Interviewer: The target is a CsoR family transcriptional regulator from the Terrabacteria group.

Target sequence: MQNCTNCHDCSRKKQRTEEEKKKITKRLNIIEGQIKGIRQMIDNERYCADILIQISAIDKSLKSLGTELLKEHLSSCVVEDIKNDKLEVIDEVVALFERMNR

Starting minibinder: MKKILLKAAKEVADEAPMIYGAVFYIKKSKDDEAEEVLEDLLEYAREFLPEHEEAVKKLIEKFRELA

Structure prediction before any mutation:
Amino acid sequence: MQNCTNCHDCSRKKQRTEEEKKKITKRLNIIEGQIKGIRQMIDNERYCADILIQISAIDKSLKSLGTELLKEHLSSCVVEDIKNDKLEVIDEVVALFERMNR
Amino acid sequence: MKKILLKAAKEVADEAPMIYGAVFYIKKSKDDEAEEVLEDLLEYAREFLPEHEEAVKKLIEKFRELA
Repeated sequence: MQNCTNCHDCSRKKQRTEEEKKKITKRLNIIEGQIKGIRQMIDNERYCADILIQISAIDKSLKSLGTELLKEHLSSCVVEDIKNDKLEVIDEVVALFERMNR
Repeated sequence: MKKILLKAAKEVADEAPMIYGAVFYIKKSKDDEAEEVLEDLLEYAREFLPEHEEAVKKLIEKFRELA
């Protein structure tokens, strides 16, 4: 099943309030800081277990963000497609779920 | 308030790598967001990095001591 990405930016956009954008941006900014911290730990030759703990946290944090975005997708775009009898979207959602869990 | 928060973060940064990364997040924040930044970091640690929750609590204590 094809990925539900924008075929072109003008026609497949997701409107978000400034508060919704702020929540996502806050998570991404913290994750960005953690990545910079890992670079510093490498440069300072920190113990590998400490680095792996940080990587695990980033992984969980990104998965949590992905789950929230999928929930938004389901409650908006998918609901609208189903109302318009575009039932093939169900296969698309399953493919997205499988990609996120692999 | 941002300067005070950055000073606090530098004083406790050696306790956990998360605090070093938090300096980057703090630098991107607005000056009047210091308490919100601390809440965000504590909530993040509790959910994703419980090994560093104590270090974030020490950051909060240090910030309030300096403020």

Designer: Every structure and outcome here is a computed prediction, with no laboratory measurement behind it.

Interviewer: The first candidate puts Phe24Arg and Tyr25Val into the binder's second helix. Phe24 rests on target Glu32, Gly33 and Lys36, and Tyr25 on target Asn29 and Ile30. What happens?

Designer: Predicted affinity stays about level, so the starting design remains the parent. Arg24 finds no steady partner, but Val25 meets target Asn29 and the three residues Phe24 covered, perhaps compensating.

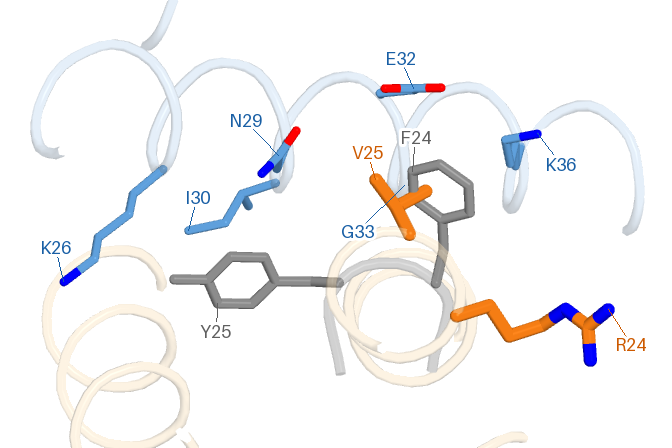
Phe24Arg and Tyr25Val near target Asn29, Glu32, Gly33 and Lys36, with old side chains gray, new ones orange and target residues blue. In every panel, a dashed line is a polar contact in that particular model; the text goes by what most predictions agree on, which may be fewer bonds.

Interviewer: What about Pro17Tyr with Tyr44Ile? Pro17, in a loop, touches target Met41, Arg46 and Gln54. Tyr44, on the third helix, lies against target Arg27, Ile30, Gln34 and Ser61, hydrogen-bonding to the last two.

Designer: Predicted affinity falls sharply, and no reliable complex emerges. Isoleucine cannot make those side-chain hydrogen bonds, though replacing the rigid proline could also matter.

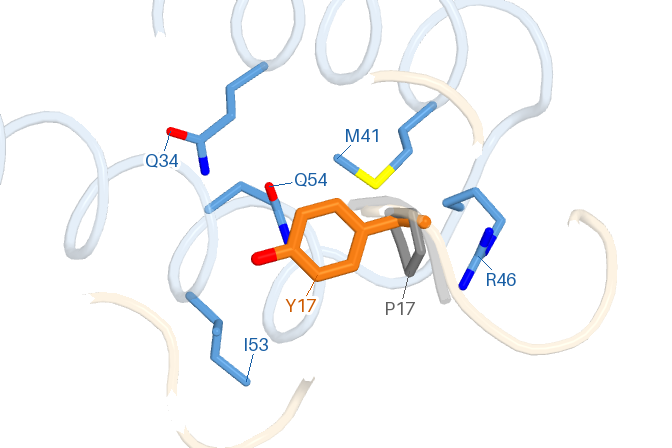
Pro17Tyr, overlaid on the parent's pose, near target Met41, Arg46 and Gln54.

Interviewer: Next are Asp40Arg and Phe48His, both on the third helix. Asp40 forms a salt bridge with target Lys26, while Phe48 sits against target Arg27, Lys60, Ser61 and Ser64.

Designer: This is expected to be a much weaker binder, with its placement uncertain. Arginine would put positive charge beside the target's lysine, and histidine offers less nonpolar surface. Either could be responsible.

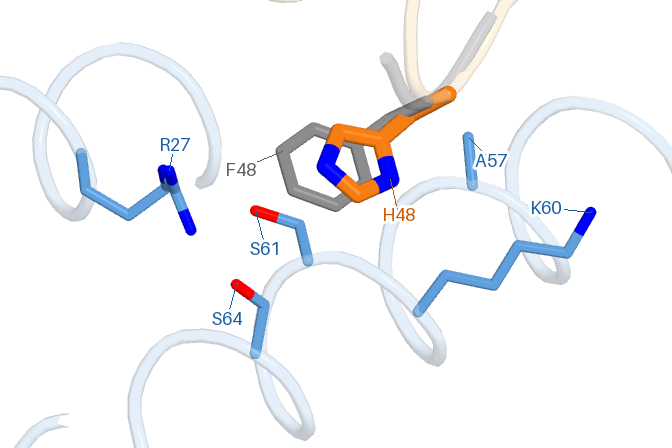
Phe48His, overlaid on the parent's pose, near target Arg27, Lys60, Ser61 and Ser64.

Interviewer: And Met18Asp with Gly21Phe? Met18, in the loop, grazes target Gln54. Gly21, on the second helix, just reaches target Gly33 and Gln34.

Designer: Predicted affinity rises, and this becomes the parent. Asp18 gains a salt bridge with target Arg46 and a backbone hydrogen bond to target Gln54, despite the like charge of target Asp50 nearby. Phe21 covers target Ile30 and Gln34, plausibly filling space glycine left empty. Both may contribute, even as Pro17 loosens its contacts.

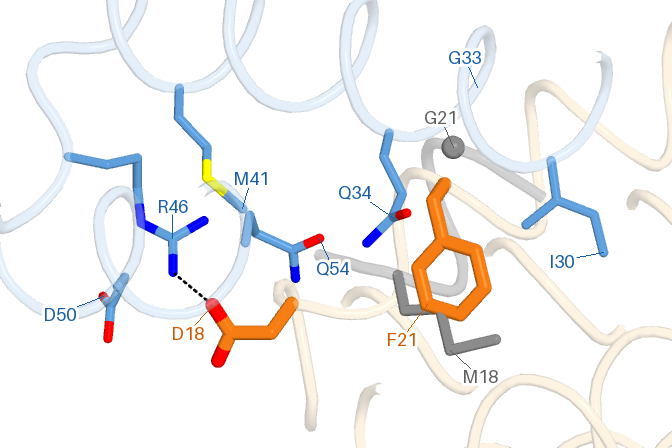
Met18Asp and Gly21Phe near target Ile30, Gln34, Arg46, Asp50 and Gln54.

Interviewer: How does Phe21Tyr alone fare, given that ring's contact with target Ile30 and Gln34?

Designer: It is computed to be roughly neutral, and Phe21 stays. Tyrosine keeps both contacts and adds target Gly33, suggesting that the hydroxyl fits but contributes little.

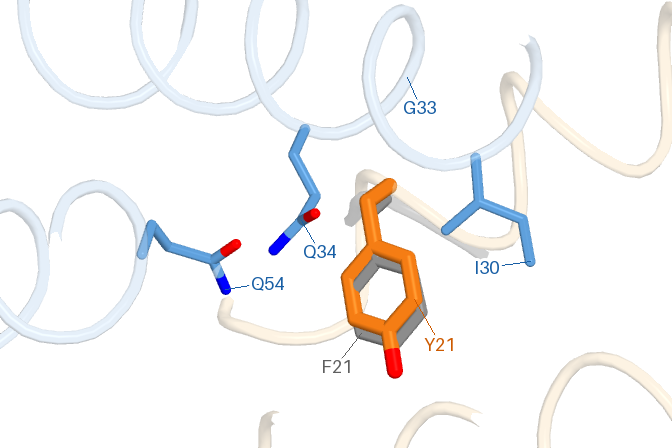
Phe21Tyr near target Ile30, Gly33 and Gln34.

Interviewer: Then Phe21Thr changes the same position, alongside His52Tyr. His52 is a loop residue brushing target Ile53 and Gln54.

Designer: The pair is computed to be unfavorable. Thr21 retains target Gln34 but loses Ile30, and Tyr52 only skims target Gln54. Lost nonpolar contact is a likely cause, though the effects cannot be separated.

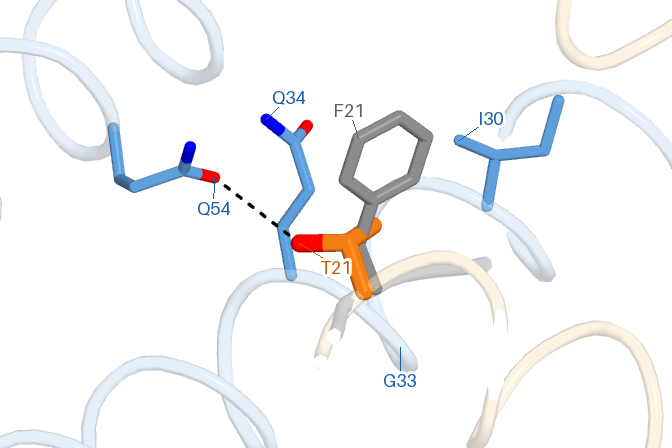
Phe21Thr near target Ile30, Gly33 and Gln34.

Interviewer: What of Phe24Val with Leu49Lys? Phe24 now lies on target Gly33 and Lys36, and Leu49, in the loop after the third helix, on target Gln54 and Ala57.

Designer: Predicted affinity falls steeply, with no dependable binding arrangement. Position 24 has lost its ring before at little apparent cost, so I suspect the charged lysine, which would suit the target's nonpolar Ala57 poorly.

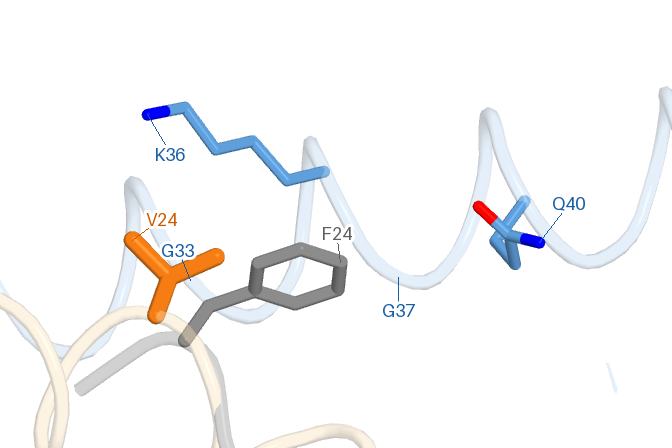
Phe24Val, overlaid on the parent's pose, near target Gly33, Lys36 and Gly37.

Interviewer: Tyr20Ala comes on its own. In the parent, this second-helix tyrosine makes only glancing contact with target Gly37.

Designer: The candidate is expected to be a stronger binder and takes over as parent. Ala20 lightly touches target Gly37 and Gln40, which hardly explains the gain. Alanine may steady the helix or relieve crowding.

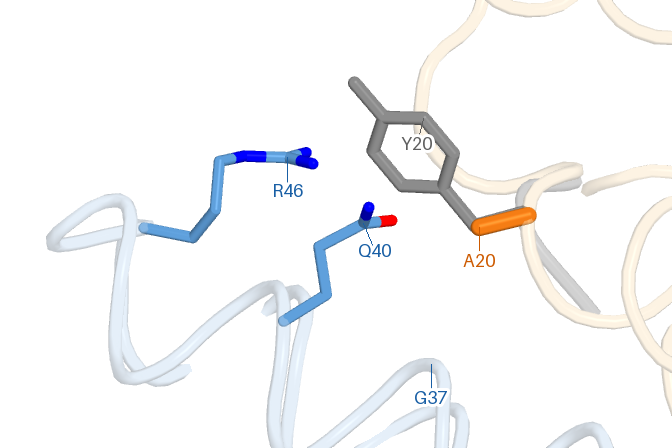
Tyr20Ala near target Gly37, Gln40 and Arg46.

Interviewer: How about Glu51Asp and His52Gly? In that loop, Glu51 leans on target Ile53, while His52 brushes target Ile53 and Gln54.

Designer: Predicted affinity falls. Neither new residue keeps a steady contact. Binder Asp18 also loses its bridge to target Arg46, Leu49 leaves target Gln54, and Glu36 no longer packs against target Lys26. Shorter side chains and a more flexible loop may shift the whole binder.

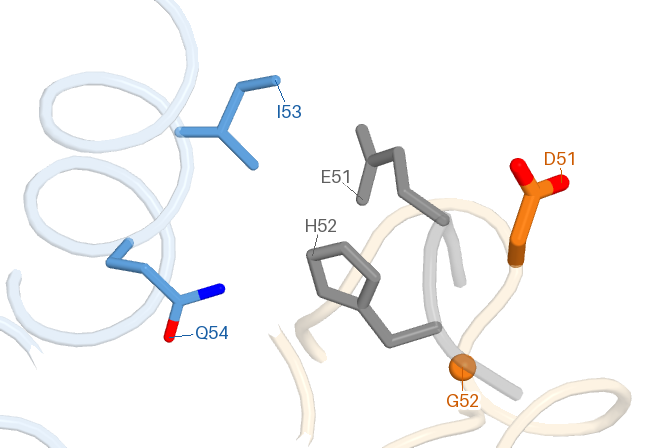
Glu51Asp and His52Gly near target Ile53 and Gln54.

Interviewer: Now Tyr25Asn and Leu49Gln. Tyr25 covers target Asn29 and Ile30, and Leu49 meets target Gln54 and Ala57.

Designer: Together they are computed to be strongly unfavorable, and the complex cannot be modelled with confidence. Both put polar amides where larger or greasier surfaces sat, which probably weakens packing at one or both sites.

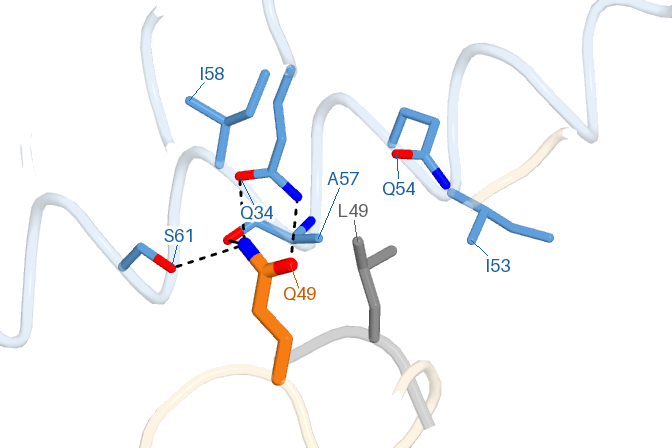
Leu49Gln near target Ile53, Gln54 and Ala57.

Interviewer: And Phe24Leu with Leu49Val? Phe24 spans target Gly33, Lys36 and Gly37 here, while Leu49 still meets target Gln54 and Ala57.

Designer: A far weaker binder is expected. Leu24 loses target Gly37, Val49 loses target Gln54, and binder Glu36 and Asp40 stop packing against target Lys26. Nonpolar character alone seems insufficient, and reach may matter too.

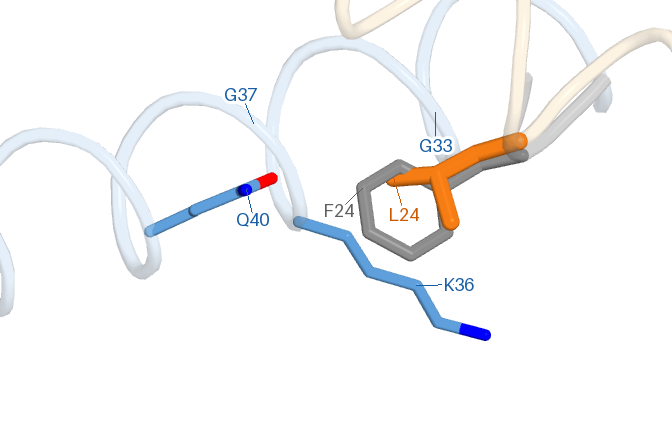
Phe24Leu near target Gly33, Lys36 and Gly37.

Interviewer: Next come Ala16Ile, in a loop, and Val37Ile, on the third helix. Neither original residue touches the target consistently.

Designer: Predicted affinity rises, making this the new parent. Neither isoleucine has a steady target contact either, so the interface offers no explanation. One or both might improve packing within the binder.

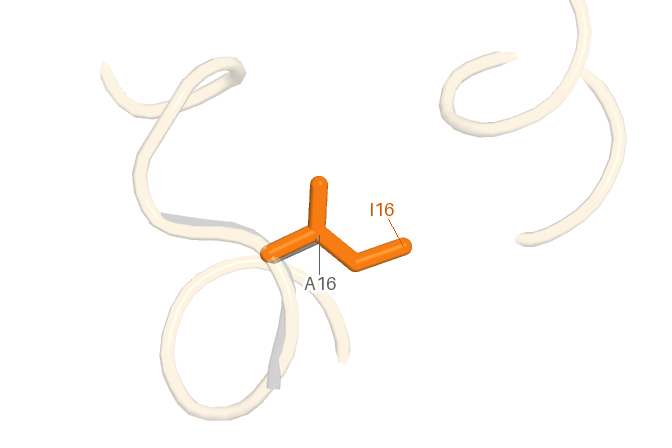
Ala16Ile, with no target residue close enough to be drawn.

Interviewer: What does Asp40Glu do, where the aspartate packs against target Lys26 and forms a salt bridge with it?

Designer: Predicted affinity barely moves, and Asp40 is kept. Glutamate preserves both interactions, although binder Glu36 loses a bridge to target Lys22. Charge seems more important than length here.

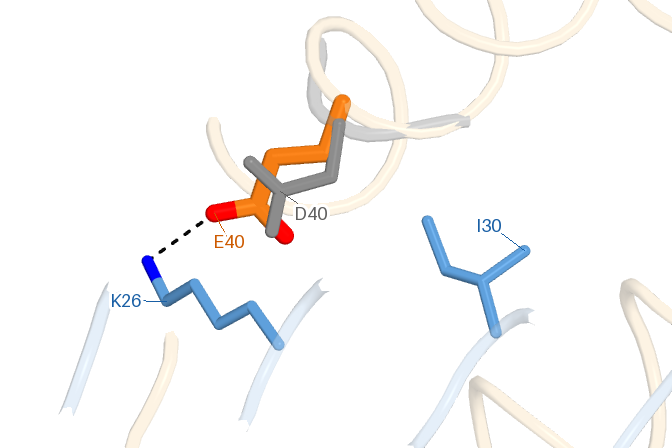
Asp40Glu near target Lys26 and Ile30.

Interviewer: Consider Leu49Phe with Glu51Met. Leu49 contacts target Gln54 and Ala57, and Glu51 contacts target Ile53.

Designer: The combination is computed to be highly unfavorable. Both new residues keep the same partners, so the contacts leave this unexplained. The ring may fit awkwardly, or the glutamate's charge may be missed.

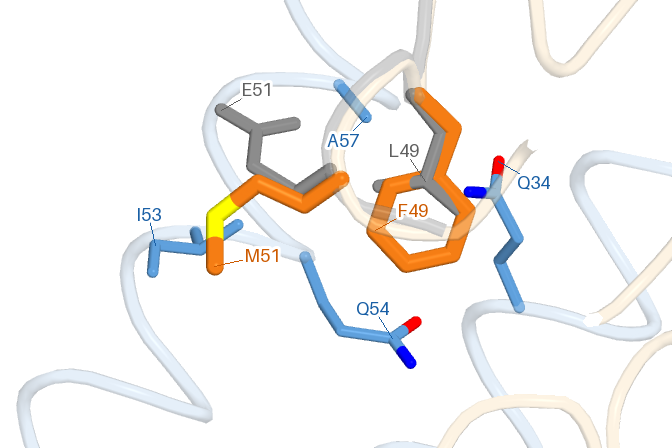
Leu49Phe and Glu51Met near target Ile53, Gln54 and Ala57.

Interviewer: What about Pro17Glu and Phe21Gly? Pro17 now only grazes target Met41 and Arg46, while Phe21 lies across target Ile30, Gly33 and Gln34.

Designer: Predicted affinity falls a long way, leaving no trustworthy pose. Glycine gives up the ring's packing, but the starting design had a modelled interface with Gly21, so losing proline's loop constraint may contribute.

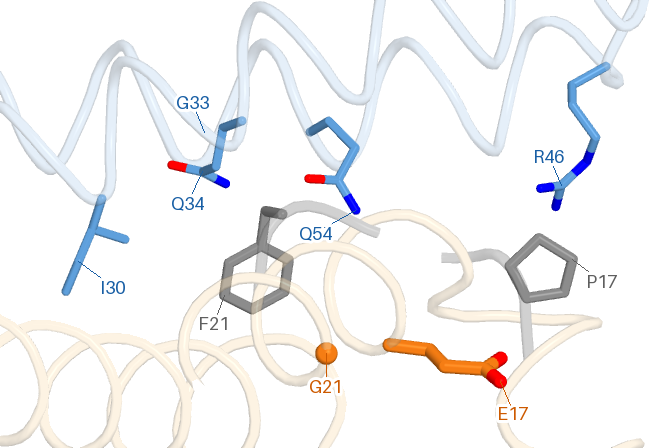
Pro17Glu and Phe21Gly, overlaid on the parent's pose, near target Ile30, Gln34 and Arg46.

Interviewer: And Tyr25Leu with Glu51Met? Tyr25 rests on target Asn29 and Ile30, and Glu51 on target Ile53.

Designer: This is expected to be a much weaker binder. Both positions retain their partners, yet Phe21 loses target Ile30 and Gly33, and Phe24 also leaves that glycine. The second helix may sit differently. Glu51Met has now appeared in two large predicted losses, making it a suspect, though it is never isolated.

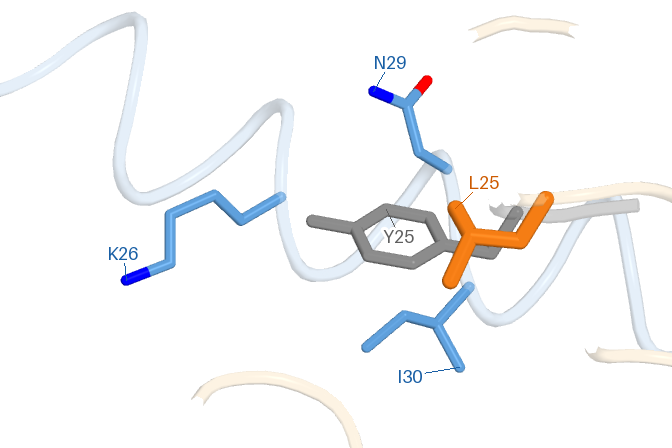
Tyr25Leu near target Lys26, Asn29 and Ile30.

Interviewer: Which design comes out best overall?

Designer: The one carrying Ala16Ile, Met18Asp, Tyr20Ala, Gly21Phe and Val37Ile. Its predicted affinity is far above the starting design's, and its interface is modelled with confidence.

Final sequence: MKKILLKAAKEVADEIPDIAFAVFYIKKSKDDEAEEILEDLLEYAREFLPEHEEAVKKLIEKFRELA

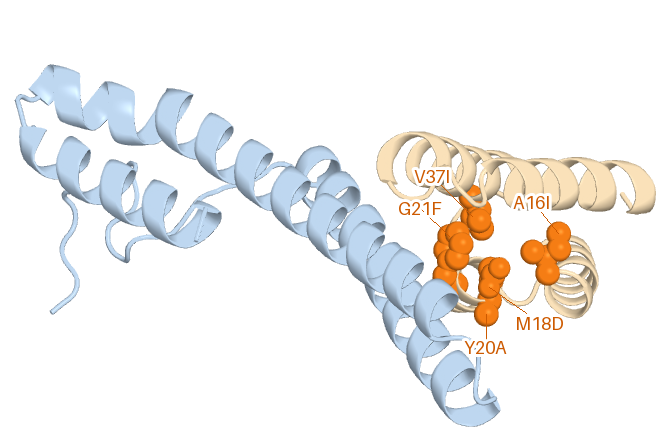
The final complex, with the target pale blue, the binder pale orange and side chains that differ from the start as orange spheres.

Interviewer: So what does this target want from a binder?

Designer: The predictions favor aromatic coverage of the target's helical surface from Asn29 to Gly37, supplied by binder Phe21, Phe24 and Tyr25. Tyrosine serves equally at 21, and one paired change at 24 and 25 is tolerated. Binder Tyr44 adds packing and hydrogen bonds to target Gln34 and Ser61, with Phe48 alongside against target Arg27, Lys60, Ser61 and Ser64.

They also favor acids facing the target's positive charges: binder Asp18 at Arg46, Asp32 and Glu36 at Lys22, and Glu36 with Asp or Glu at 40 at Lys26. Binder Lys28 pairs with target Glu32 in return. Alanine is preferred to tyrosine at 20, and the isoleucines at 16 and 37 are favorable as a pair.

Leu49 against target Gln54 and Ala57, and Glu51 against target Ile53, look worth preserving. Every candidate replacing either is predicted to be weaker, as are those that remove Pro17, shrink position 21, put arginine at 40, or replace Tyr44 or Phe48. Those changes all come in pairs, so the predictions argue against them without fixing individual blame.